# An antibody Fv against a dihydropteridine diphosphokinase

## The starting interface

The starting design is an antibody Fv modelled against 2-amino-4-hydroxy-6-hydroxymethyldihydropteridine diphosphokinase from Armatimonadota. All structures and outcomes here come from computational prediction, and none from experiment.

Target: MATAYLGLGSNLGDRQSHIIAAIRRLTAPTLTIADVSSIYETEPVGRTPEPVPMYLNCVIRVRTEMSPQELLSHAQSVERAGGRLPTFRWGPRTIDVDVLLYDDLMISTDTLTIPHPRLKERAFVLVPLAELDADLVLPDGSSVSALLEAPHVRSQAIRRLGPVDLALDSVLAGGE

Starting design: VH: EVQLVESGGGLIQPGGSLRLSCAASGFTFGDYNMSWVRQAPGKGLEWVSVISWRGNTNYADSVKGRFTISRDNSKNTLYLQMSSLRAEDTAVYYCARQRSRRLDYWGQGTMVTVSS VL: DIQMTQSPFTLSASVGDRVTITCRASQSIYNFLNWYQQKPGKAPKLLIYAADSLQSGVPSRFSGSESGTDFTLTISSLQPEDFATYYCQQSLGIIGTFGQGTKVEIK

Numbering is sequential along each chain. The heavy chain lies against target strands and an acidic loop: heavy D31 pairs with target R63, heavy S52 hydrogen-bonds to target D135, and heavy R101 rests on target A130, E131 and A134. The light chain covers helical residues of the target and surrounds its R160, which forms a salt bridge with light D52.

Each round tests a mutation against the baseline, the best design so far.

## The light chain beside target R160 and E131

Round 1 makes light Y49F, at a framework tyrosine that grazes target R160 and P163. For predicted binding, the mutation is strongly detrimental. The phenylalanine still brushes R160 but no longer reaches P163. Only a hydroxyl is removed, and such faint contacts do not explain so large a loss.

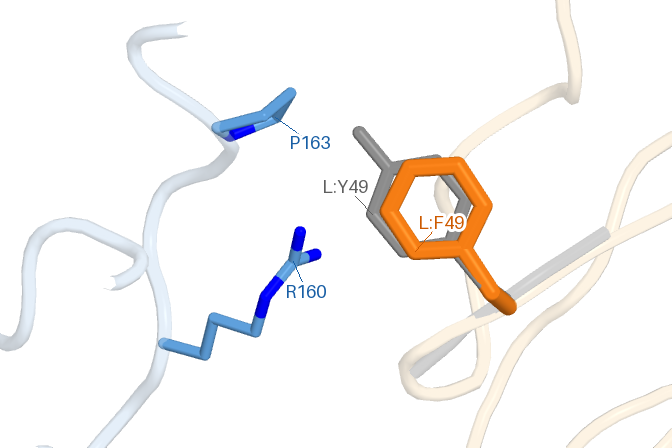
Light Y49F near target R160 and P163, with the old side chain in gray, the new one in orange and target residues in blue. Only one of the repeated predictions is pictured each time, with dashes for its possible hydrogen bonds; only those that persist from model to model count as bonds in the text.

Round 2 makes light F32Y in CDR-L1, where the phenylalanine lies against target A130 and E131. Predicted binding holds about level, and the baseline stays. The tyrosine only skims target V127, A130 and E131. Heavy S100 gains a backbone hydrogen bond to target D35 but loses contact with E131. Heavy R101 no longer nestles against A130, and light Y30 loses its hydrogen bond to target L148. The retained ring may be enough to preserve the overall fit.

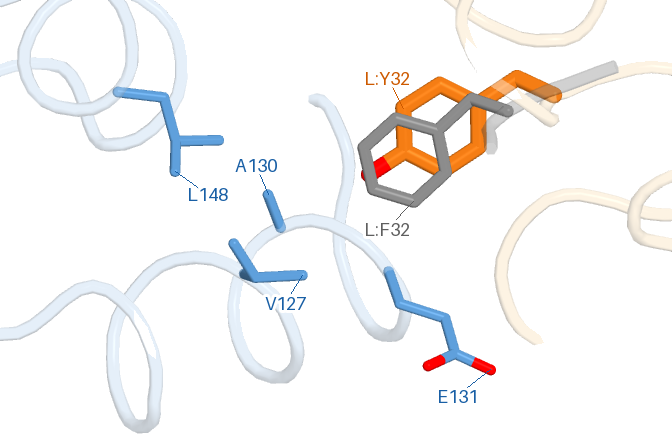
Light F32Y with target V127, A130, E131 and L148.

Round 3 makes light F32G, removing the same ring from target A130 and E131. The target is expected to be bound far more weakly than by the baseline. The variant cannot be placed reliably. Glycine probably leaves a gap against the helix and loosens the loop.

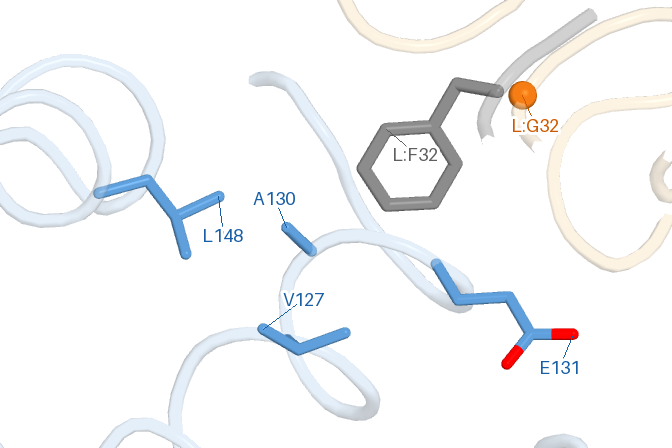
Light F32G with target V127, A130, E131 and L148.

## Contacts from CDR-H2, CDR-L1 and CDR-H3

Round 4 makes heavy R54I in CDR-H2, replacing an arginine that hydrogen-bonds to target Y5 and forms a salt bridge with target D104. Against the baseline, its computed binding is judged far worse. No dependable arrangement emerges. Isoleucine can make neither interaction, and this acidic region likely favors a long, positively charged side chain.

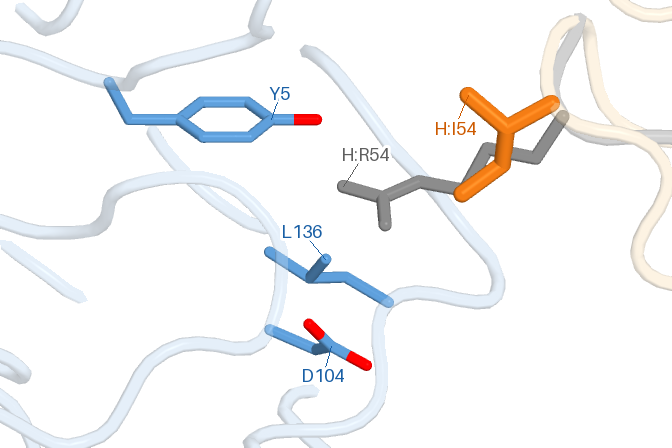
Heavy R54I with target Y5, D104 and L136.

Round 5 makes light Y30L in CDR-L1. The tyrosine leans on target V127 and L148 and hydrogen-bonds to the L148 backbone. The model estimates that the mutation greatly diminishes binding, and it leaves the complex uncertain. Leucine is hydrophobic too, so the tyrosine's reach, flat ring or hydroxyl may be what is missed.

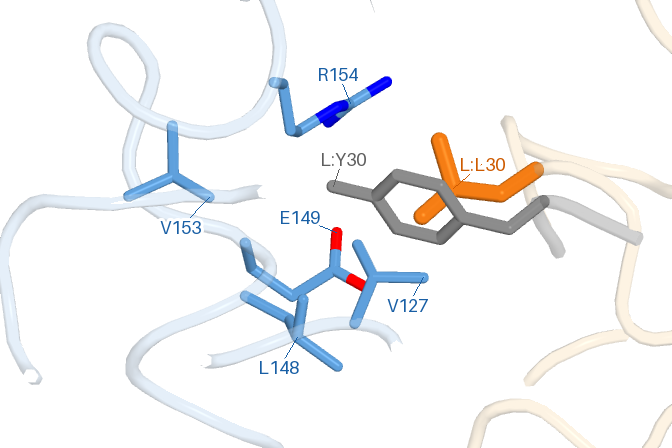
Light Y30L with target V127, L148, E149, V153 and R154.

Round 6 makes heavy S100V in CDR-H3, where the serine hydrogen-bonds to target D35 and sits against E131. This variant is predicted to bind far more weakly than the baseline. Its position on the target is unresolved. Valine plausibly fails by putting a branched, nonpolar group between carboxylates that a small hydroxyl suits.

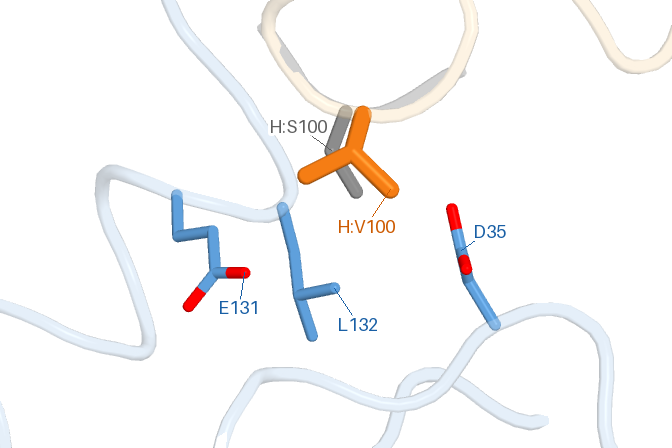
Heavy S100V with target D35, E131 and L132.

## Around CDR-L2 and target E131

Round 7 makes light S53W in CDR-L2, at a serine hydrogen-bonded to target R160. In terms of modelled binding, the mutation is highly detrimental. No clear binding mode is found. Tryptophan gives up the hydroxyl and may be too bulky for the space beside this strand.

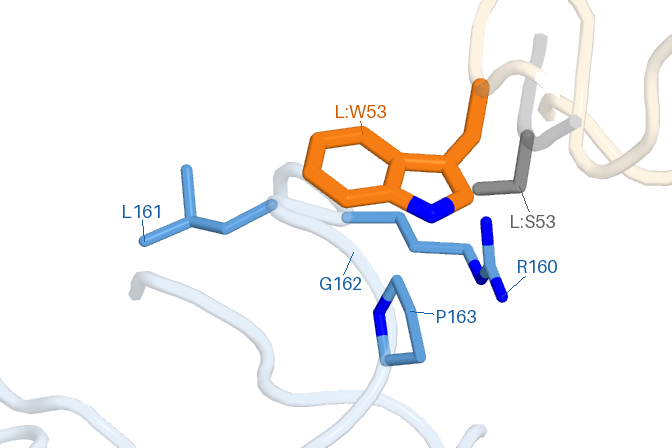
Light S53W with target R160, L161, G162 and P163.

Round 8 makes heavy S100P, again replacing the serine that meets target D35 and E131. Predicted binding worsens sharply, and the placement is unreliable. Like valine, proline has no hydroxyl to offer D35, which suggests a shared cause. It may also distort CDR-H3.

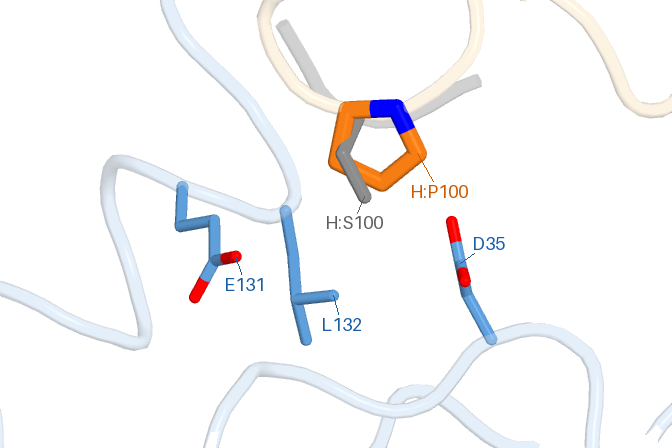
Heavy S100P with target D35, E131 and L132.

Round 9 makes light Y49R, at the tyrosine on the fringe of target R160 and P163. The target is expected to be held much less well than by the baseline. The model settles on no trustworthy complex. Repulsion from R160 could contribute, but it cannot account for the loss with uncharged phenylalanine.

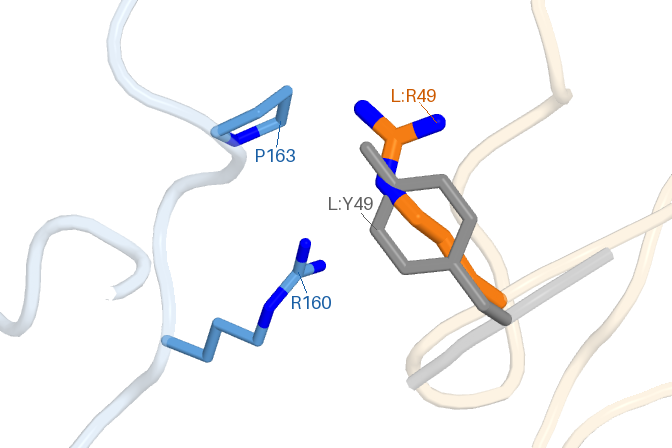
Light Y49R laid onto the earlier design's pose, with target R160 and P163.

Round 10 makes light F32S, exchanging the ring against target A130 and E131 for a small polar group. Its computed binding is judged far below the baseline's, with no convincing fit. Tyrosine is tolerated while glycine and serine are not, so the position appears to need bulk, probably aromatic.

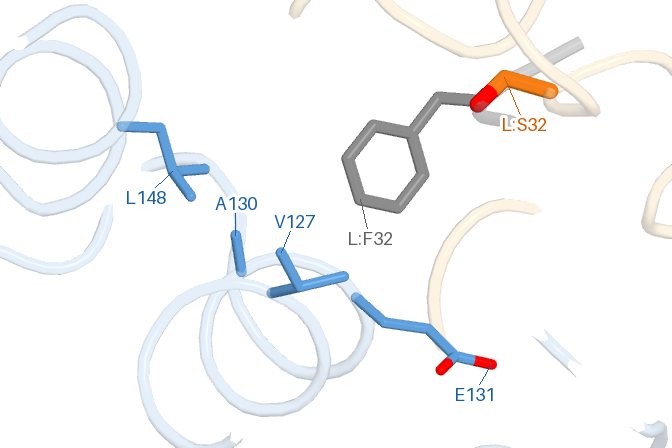
Light F32S with target V127, A130, E131 and L148.

## The strand carrying target R160

Round 11 makes light Y49K, once more altering the slight contact with target R160 and P163. The model estimates a steep drop in binding and cannot position the variant with confidence. Phenylalanine, arginine and lysine all fare badly. Tyrosine's ring and hydroxyl may together support the neighboring loops, although its target contacts do not show this.

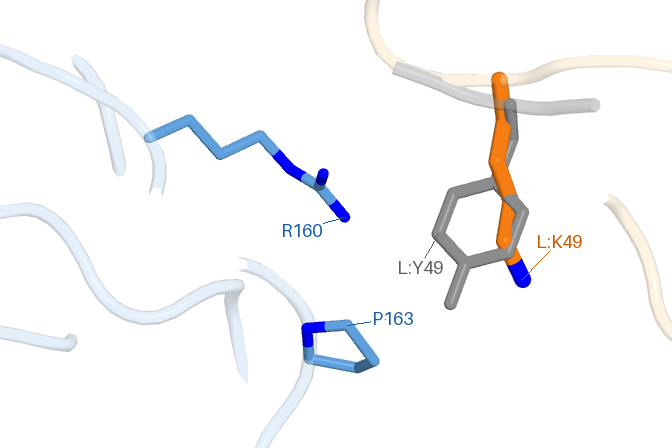
Light Y49K with target R160 and P163.

Round 12 makes light N31F in CDR-L1, where the asparagine rests against target R160. This variant is predicted to bind more strongly and becomes the baseline. The phenylalanine keeps the R160 contact and also reaches target Y40. Meanwhile, light Y30 loses both its packing and its hydrogen bond with target L148, and heavy R101 loses its packing against A130. An aromatic ring suits both tyrosine and arginine partners, which likely outweighs these losses.

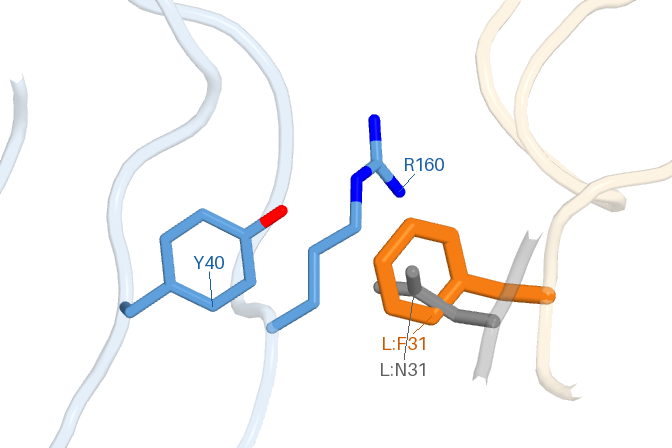
Light N31F with target Y40 and R160.

## CDR-H2 and CDR-L3

Round 13 adds heavy W53F to the baseline carrying light N31F. The CDR-H2 tryptophan lies against target T3 and R61 and hydrogen-bonds to target D133. For predicted binding, the mutation is beneficial, and it is carried forward. Phenylalanine keeps the R61 contact but gives up T3 and the hydrogen bond. The contacts do not explain the gain, though a smaller ring may sit more easily here.

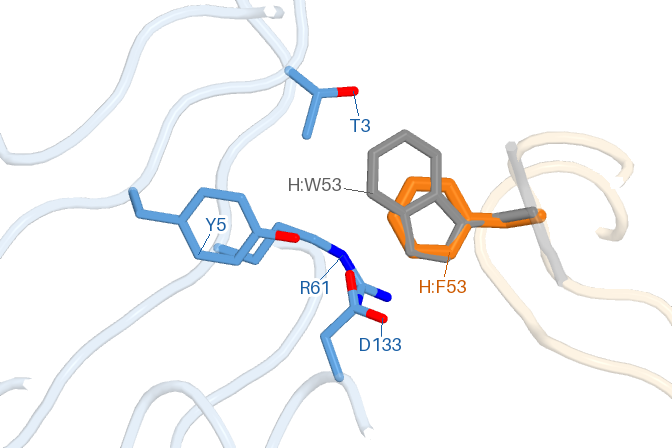
Heavy W53F with target T3, Y5, R61 and D133.

Round 14 adds light L92Y to the baseline carrying light N31F and heavy W53F. This CDR-L3 leucine has no persistent contact with the target. Predicted binding improves, and the mutation is kept. The tyrosine hydrogen-bonds to target E149, while heavy F27 loses a contact with target G174. The longer side chain probably helps by bringing a donor within reach of the carboxylate.

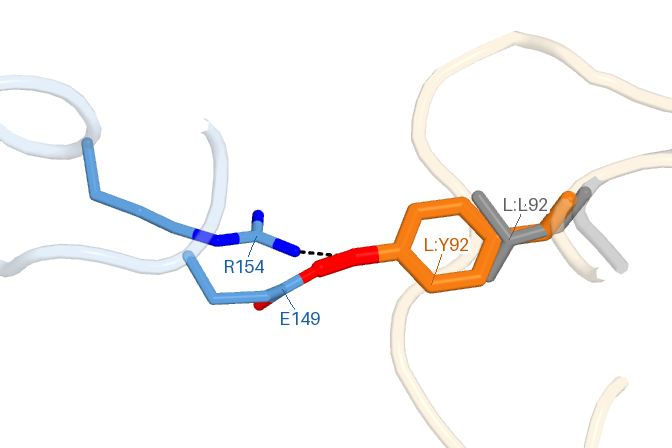
Light L92Y with target E149 and R154.

## What the target favors

The best design combines light N31F, heavy W53F and light L92Y. It is predicted to bind far better than the starting design, with a confidently modelled interface.

Final design: VH: EVQLVESGGGLIQPGGSLRLSCAASGFTFGDYNMSWVRQAPGKGLEWVSVISFRGNTNYADSVKGRFTISRDNSKNTLYLQMSSLRAEDTAVYYCARQRSRRLDYWGQGTMVTVSS VL: DIQMTQSPFTLSASVGDRVTITCRASQSIYFFLNWYQQKPGKAPKLLIYAADSLQSGVPSRFSGSESGTDFTLTISSLQPEDFATYYCQQSYGIIGTFGQGTKVEIK

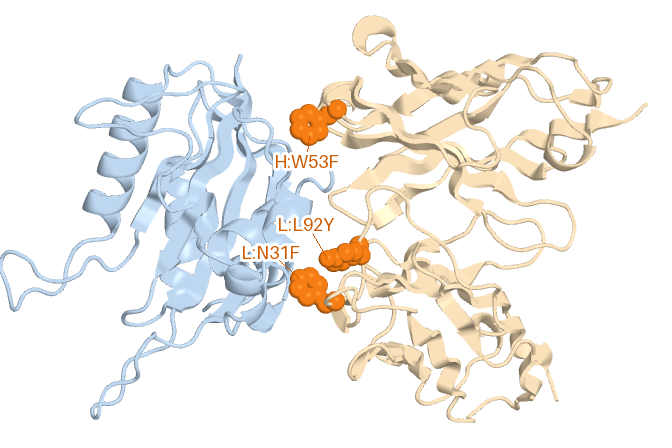
The final complex, with the target in pale blue, the binder in pale orange and side chains that differ from the start as orange spheres.

The predictions favor aromatic side chains at several sites: phenylalanine at light 31 against target Y40, V127 and R160, phenylalanine or tyrosine at light 32 beside target E131, and tyrosine at light 92 for target E149. At heavy 53, beside target R61 and D133, phenylalanine is preferred to tryptophan.

They also favor donors and positive charge facing the target's acidic residues. In the final model, heavy R54 pairs with target D133 and D135 while keeping its bond to Y5, and heavy R99 and S100 engage target D35. On the basic side, heavy D31 meets target R63, and light D52 and S53 meet target R160.

The changes to avoid, by these predictions, are small residues at light 32, nonpolar replacements for heavy R54 or S100, and tryptophan at light 53. Light Y30 and Y49 are also best retained. Neither is a prominent contact in the final model, yet every replacement tried in the starting design sharply lowers predicted binding.